# Fitting a helical minibinder to a Serratia YybH family protein

The site on this YybH family protein from Serratia entomophila poses a problem of mixed chemistry. Its strands carry both nonpolar and charged side chains, and the nearby loops add more charges and backbone polar groups. A binder has to cover the nonpolar surface without stranding polar groups away from water. Here a 63-residue minibinder meets the site with two helices. All structures and outcomes below are computed, and none has been measured.

Target sequence: MPAIKPEECDLLMSQAFRNKNIEDILSLYEKDGVLVLDNAKTATGYCAIREAMQPYMAAEEFELTAEPVAFLSAKGDIALTRAAWSAQVRGEDGSISKVSGKSVAIVRRQPDGTWLFVLDHPNGAD

Starting binder: SEEEEVEREVSELVERALRYMIREHGGGELSDVPPELRRRMLEFAALAKEVLRRQIRRRLAAQ

Folding the sequences together gives this model.
């Protein structure tokens, strides 16, 4: 189910993480989309993003903790989105740790009317 | 000029998003935000502006 509103990109991302479906995660980015990593490092394009996402695939119970918000450009074809998320990480000793973040992203409307990530910063508003 | 229009759209969008994030922390100005969060907001704003310029220029070139 594609995003038909810009803020739905964040909702679909949370669903893809809950399903542990890396292909669905990647499908939410444009071909040359950018994922921001720690310390301003970035991953550009599907191959780099797939590699960067591997540590996050262990997270469980991924959810949005607030309704995502979108700020559309005047032309309505580009938007900034803001979301909040949480997840759980299970250690090898069976312990559960909660992790969370506040994301900021740029999404762009595609020719078919759906929206994809151009820039995704999972901790951009922390 | 076209360059002026690009910068105006970029600035307006980024400024709206920044004001929202500042209000999330209960502040009215960027200086009200804790220093580490302020640094992250400014870093994101710079990166976002570069990406937005590229995308808006693509839109204009396709018209």

Every swap is made in the binder. Each mutant is built on the running best, initially the starting binder, and compared with it.

## 1. E9W + F44N

The binder's E9, in helix 1, hydrogen-bonds to the target's S73 and lies near the like charge of D77. F44, in helix 2, rests on the target's V104, L119 and H121.

The mutant ranks far lower, and the model cannot place it reliably. A small amide on a largely nonpolar patch is a plausible cause, as is a bulky indole beside a polar loop. Their effects cannot be separated.

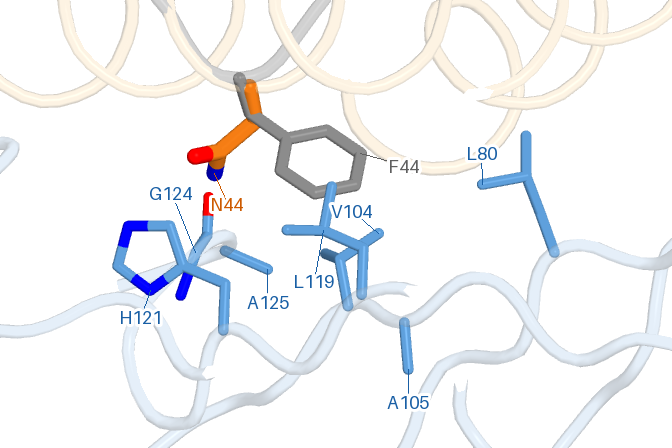
F44N is overlaid on the earlier pose near target V104, L119 and H121, with the old side chain gray, the new one orange and target residues blue. Dashes in these pictures mark polar contacts in a single prediction; the discussion ignores those that don't recur across predictions.

## 2. E9W + A48E

The swap at E9, the partner of the target's S73, is now paired with one at A48, which only grazes the target's I106 and L119.

This combination is computed to be strongly unfavorable, again without a dependable pose. E9W is common to both mutants and so falls under suspicion, although a carboxylate near nonpolar side chains could also be costly.

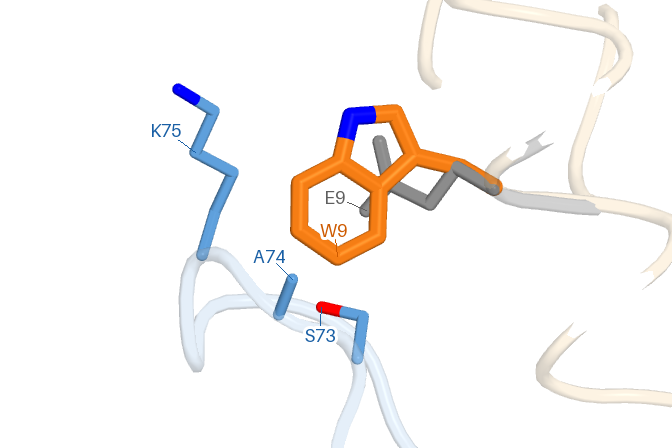
E9W is overlaid on the earlier pose beside target S73, A74 and K75.

## 3. L47V + R59Y

In helix 2, L47 touches the target's L119, while R59 lies against the target's K75 and forms a salt bridge with D77.

The predicted effect is negative, and the binder's position becomes uncertain. Valine has less reach than leucine and suits helices less well, and tyrosine cannot supply the charge for a salt bridge. Either could account for the loss.

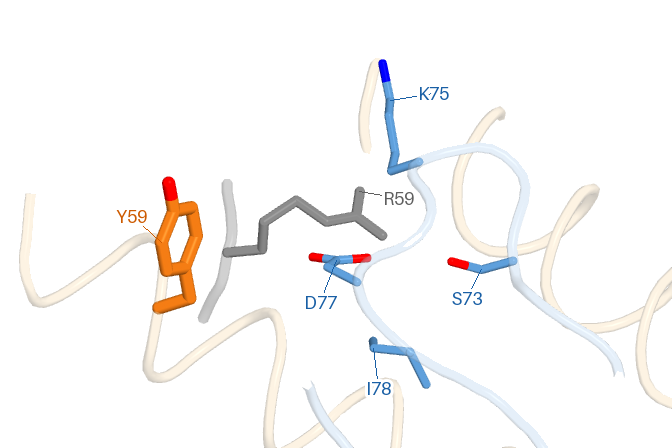
R59Y is overlaid on the earlier pose near target K75 and D77.

## 4. I22A

The binder's I22 sits in helix 1 and has no lasting contact with the target.

The ranking is essentially unchanged. Alanine makes no lasting contact either, so this side chain seems to contribute little to the interface. The starting design remains the running best.

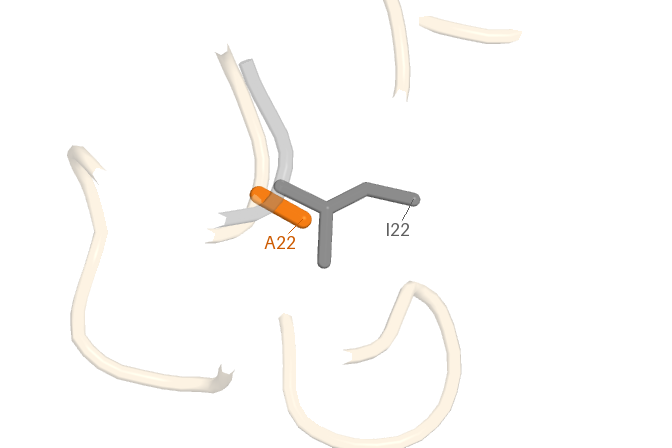
I22A is shown with no target residue close enough to draw.

## 5. R40A + L52W

Both positions are in helix 2. R40 brushes the target's D126, and L52 sits against the target's I106.

The mutant comes out far behind in the prediction, with no trustworthy pose. Tryptophan may be too large for the space beside I106, and removing arginine may weaken attraction to D126.

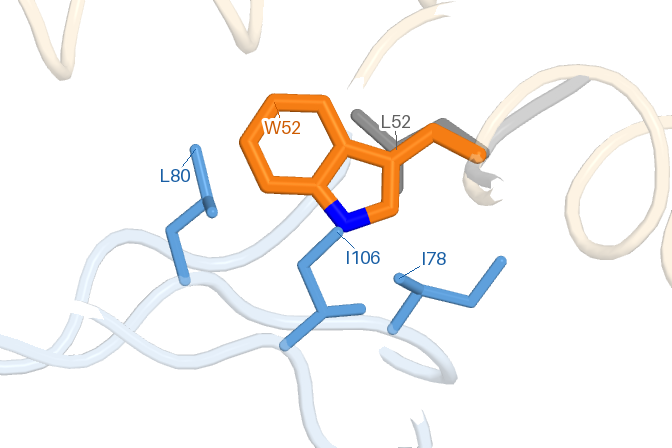
L52W is overlaid on the earlier pose near target I78, L80 and I106.

## 6. F44Y + L47I

The binder's F44 and L47 both touch the target's L119, and F44 also covers V104 and H121.

Conservative as the swaps look, the mutant ranks worse and has no well-defined placement. Tyrosine adds a hydroxyl that needs a partner, while isoleucine branches closer to the backbone than leucine does. Either change could disturb a close fit.

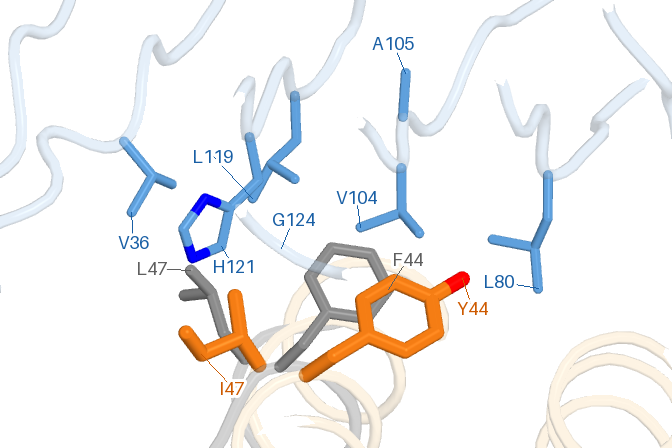
F44Y + L47I is shown near target V104, L119 and H121.

## 7. E24D

E24, in the binder's first helix, forms a salt bridge with the target's R82.

The prediction puts this mutant about level with the running best. Aspartate keeps the bridge and adds one to the target's K102, with no net benefit. Either acid appears adequate here, and the swap is not kept.

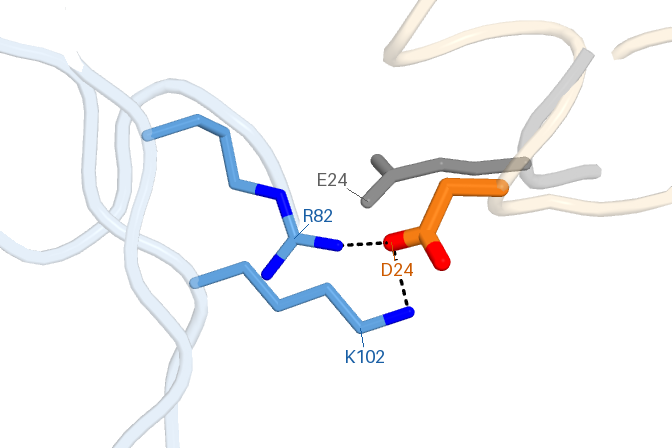
E24D is shown with target R82 and K102.

## 8. H25N

The binder's H25 makes only glancing contact with the target's A125.

The predicted effect is negligible. Asparagine grazes the target's K102 instead, trading one marginal contact for another, and histidine stays.

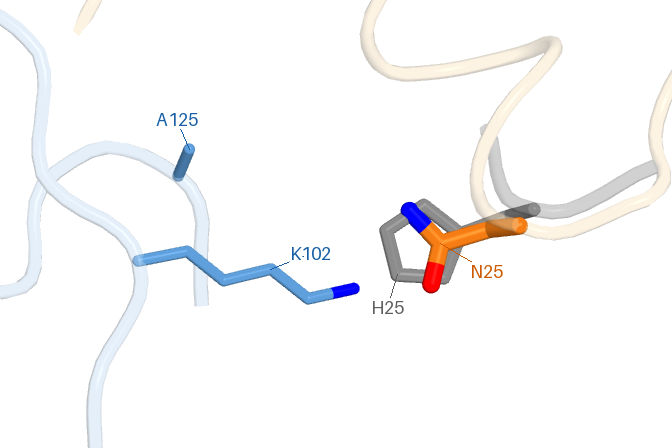
H25N is shown near target K102 and A125.

## 9. L37K

L37, in helix 2, lies against D126, the last residue of the target sequence.

The swap is computed to be strongly favorable, and this mutant becomes the running best. K37 keeps the contact and adds a hydrogen bond to the backbone of D126. A positive, hydrogen-bonding side chain probably suits this acidic end better than leucine does.

Helix 1 adjusts too. Its Y20 gains the target's V104 and A125 but leaves F71, and its R16 loses a hydrogen bond to the backbone of the target's L72. The gain may therefore involve more than the local bond.

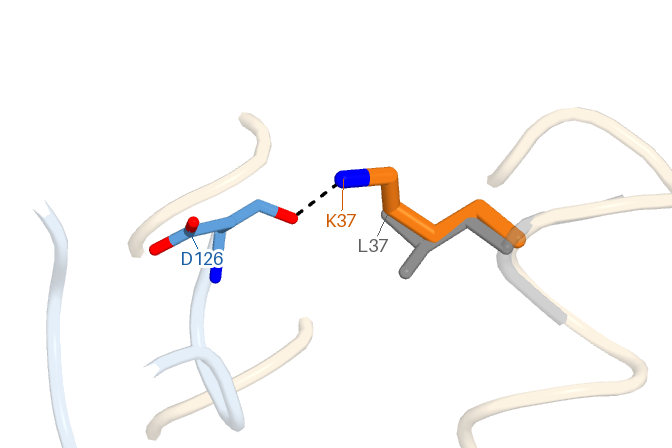
L37K is shown beside target D126, with the old binder overlaid on the new pose.

## 10. L42Q + F44I

The binder's L42 has no persistent target contact, whereas F44 covers the target's V104, L119 and H121.

The mutant ranks higher, and both swaps join L37K in the running best. Q42 stays clear of the target. I44 retains V104 and H121 and exchanges L119 for G124. The pose shifts, so that the binder's A17 meets the target's F71 and R16 recovers its bond to the L72 backbone.

A smaller nonpolar side chain at 44 may let the helices settle differently, but a contribution from Q42 cannot be excluded.

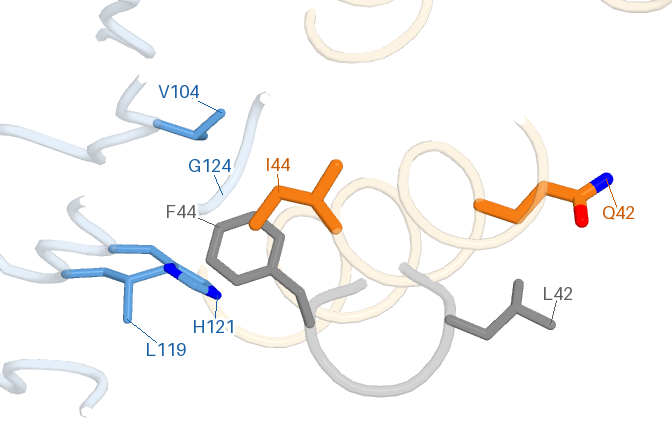
F44I + L42Q is shown with target V104, L119, H121 and G124.

## 11. E9R + I44Q

The binder's E9 touches the target's S73 near D77, and I44 contacts the target's V104, H121 and G124.

The predicted effect is strongly negative, and no reliable pose emerges. Arginine might be expected to relieve repulsion from D77, but any such benefit is hidden. As in mutant 1, an amide replaces a nonpolar group at 44, which could be the cause. Both mutants also lose E9, however.

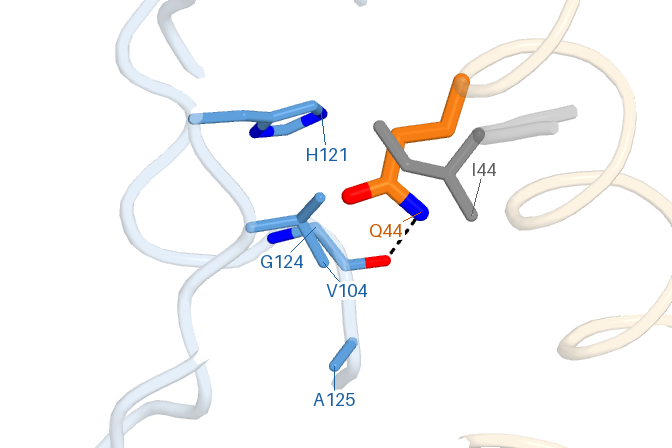
I44Q is shown near target V104, H121 and G124.

## 12. R16I + E24P

In helix 1, R16 hydrogen-bonds to the backbone of the target's L72, and E24 pairs with the target's R82.

This mutant ranks much worse. I16 touches the target's F71 but cannot make the side-chain hydrogen bond, and P24 has no lasting target contact. Proline also lacks the backbone NH that a helix uses, so distortion may compound the loss of polar interactions.

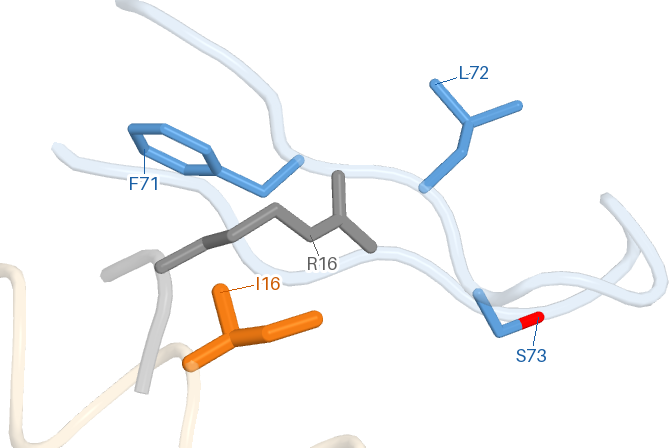
R16I is shown beside target F71, L72 and S73.

## 13. Y20I + L52R

The binder's Y20 spreads over the target's V69, F71 and R82, while L52 meets the target's I106.

The pair is computed to be highly unfavorable, leaving the pose unresolved. Isoleucine lacks tyrosine's broad face, and arginine brings charge to a nonpolar contact. Both replacements tried at 52 are larger than leucine, but neither is tested alone.

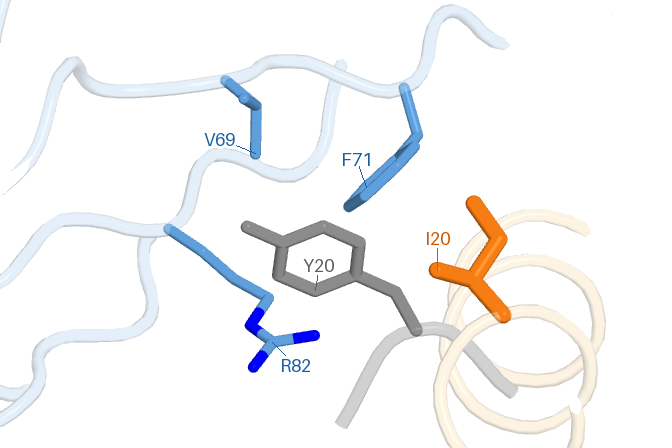
Y20I is shown with target V69, F71 and R82.

## 14. A17Y + M21W

In helix 1, A17 touches the target's F71 and L80, and M21 rests on the target's A125.

The mutant comes out ahead in the prediction and becomes the running best. Y17 keeps alanine's contacts and extends to the target's R82 and V104, while the binder's I44 lets go of V104. W21 stays on A125 and hydrogen-bonds to its backbone. The binder's Y20 also gains a hydrogen bond to R82, and H25 gains one to the A125 backbone.

The rings probably fill spare room while supporting polar contacts, though the credit belongs to the pair.

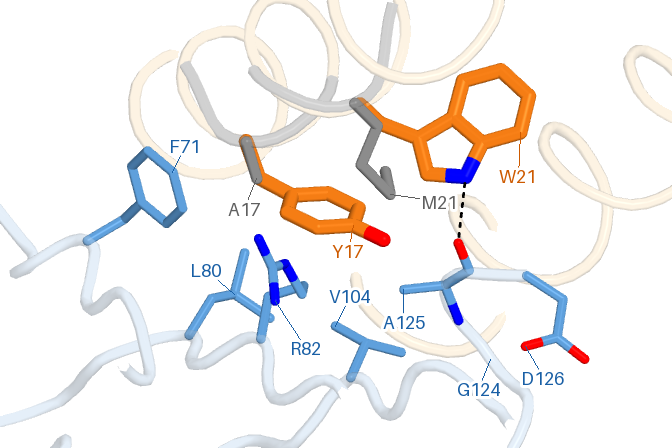
A17Y + M21W is shown with target F71, L80, R82, V104 and A125.

## 15. L13F + R59E

The binder's L13 lies on the target's F71, S73 and L80. R59 touches the target's K75 and pairs with D77.

The mutant ranks lower. F13 leaves F71 and reaches the target's L72, I78 and A79, while E59 bridges to K75 but faces the like charge of D77. The hydrogen bonds from Y20 to the target's R82 and from W21 to its A125 disappear. The larger ring may displace helix 1, and the charge reversal may add repulsion.

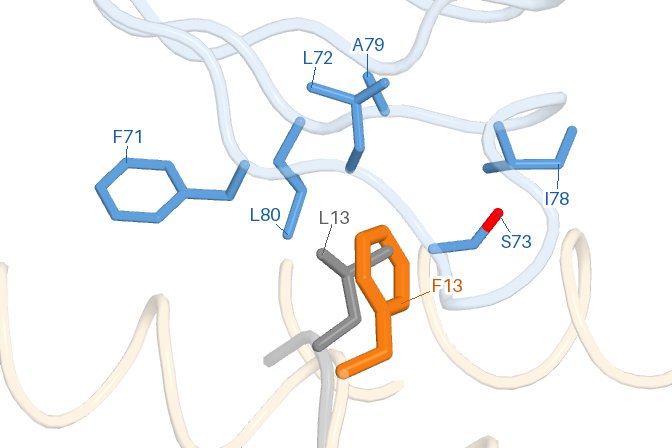
L13F is shown among target F71, L72, S73, I78, A79 and L80.

## 16. I44V + A48E

I44 now contacts the target's H121 and G124, and A48 just reaches the target's L80 and I106.

The ranking hardly moves, so neither swap is kept. V44 preserves isoleucine's contacts, and E48 lies against the target's V104. Glutamate is evidently tolerated at 48 in this setting. That points toward E9W as the problem in mutant 2, although the surrounding binder has since changed.

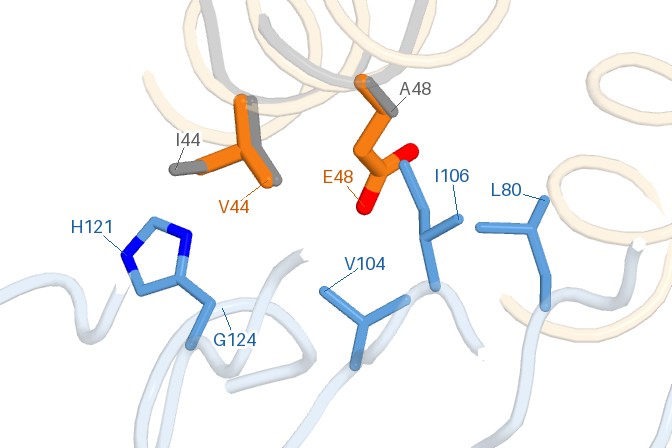
I44V + A48E is shown near target V104, H121 and G124.

## 17. I44Y + R58F

I44 sits against the target's H121 and G124. Farther along helix 2, R58 forms a salt bridge with the target's E30, near the like charge of R108.

The predicted effect is large and negative. Y44 touches the target's V104, L119 and H121, much as the original phenylalanine did, while F58 has no stable target contact. The lost salt bridge is a plausible cause. So is a poorly accommodated tyrosine, which also appears in the lower-ranked mutant 6.

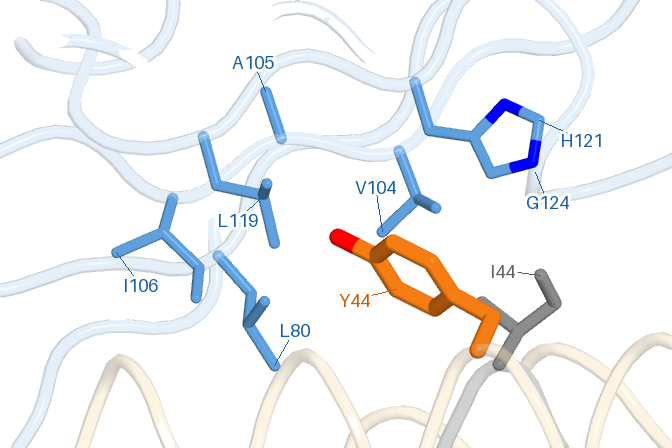
I44Y is shown with target V104, L119, H121 and G124.

## The resulting design

The best design overall is mutant 14, which carries A17Y + M21W + L37K + L42Q + F44I. It ranks far higher than the start, and its interface is predicted with confidence.

Final binder: SEEEEVEREVSELVERYLRYWIREHGGGELSDVPPEKRRRMQEIAALAKEVLRRQIRRRLAAQ

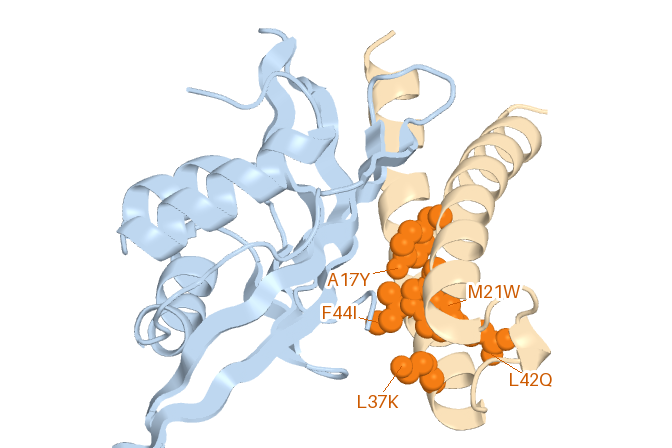
The final complex shows the target in pale blue, the binder in pale orange and the side chains changed from the start as orange spheres.

## What this target wants

On helix 1, the predictions favor leucine at 13 and tyrosines at 17 and 20, covering the target's F71 and its neighbors L80, V69 and R82. They also favor tryptophan at 21, which joins H25 in bonding to the backbone of the target's A125. Y17 and W21 are supported only as a pair.

On helix 2, they favor a compact nonpolar side chain at 44, isoleucine or valine, against the target's H121 and G124. The aliphatic L47, V51 and L52 cover the target's L119 and I106.

Polar contacts complete the modelled interface. The binder's R16 bonds to the target's L72 backbone, an acid at 24 meets R82, and arginines at 58 and 59 meet E30 and D77. Lysine at 37 gives the only isolated gain, although its contact with the target's D126 does not persist in the final model, where the binder's R40 bonds to the N123 backbone.

The predictions disfavor mutants with amides or tyrosine at 44, tryptophan or arginine at 9 or 52, beta-branched residues at 16, 20 or 47, phenylalanine at 13, proline at 24, or loss of the arginines at 40, 58 and 59. Each of these cautions comes from paired swaps, so it marks a risk without proving a cause.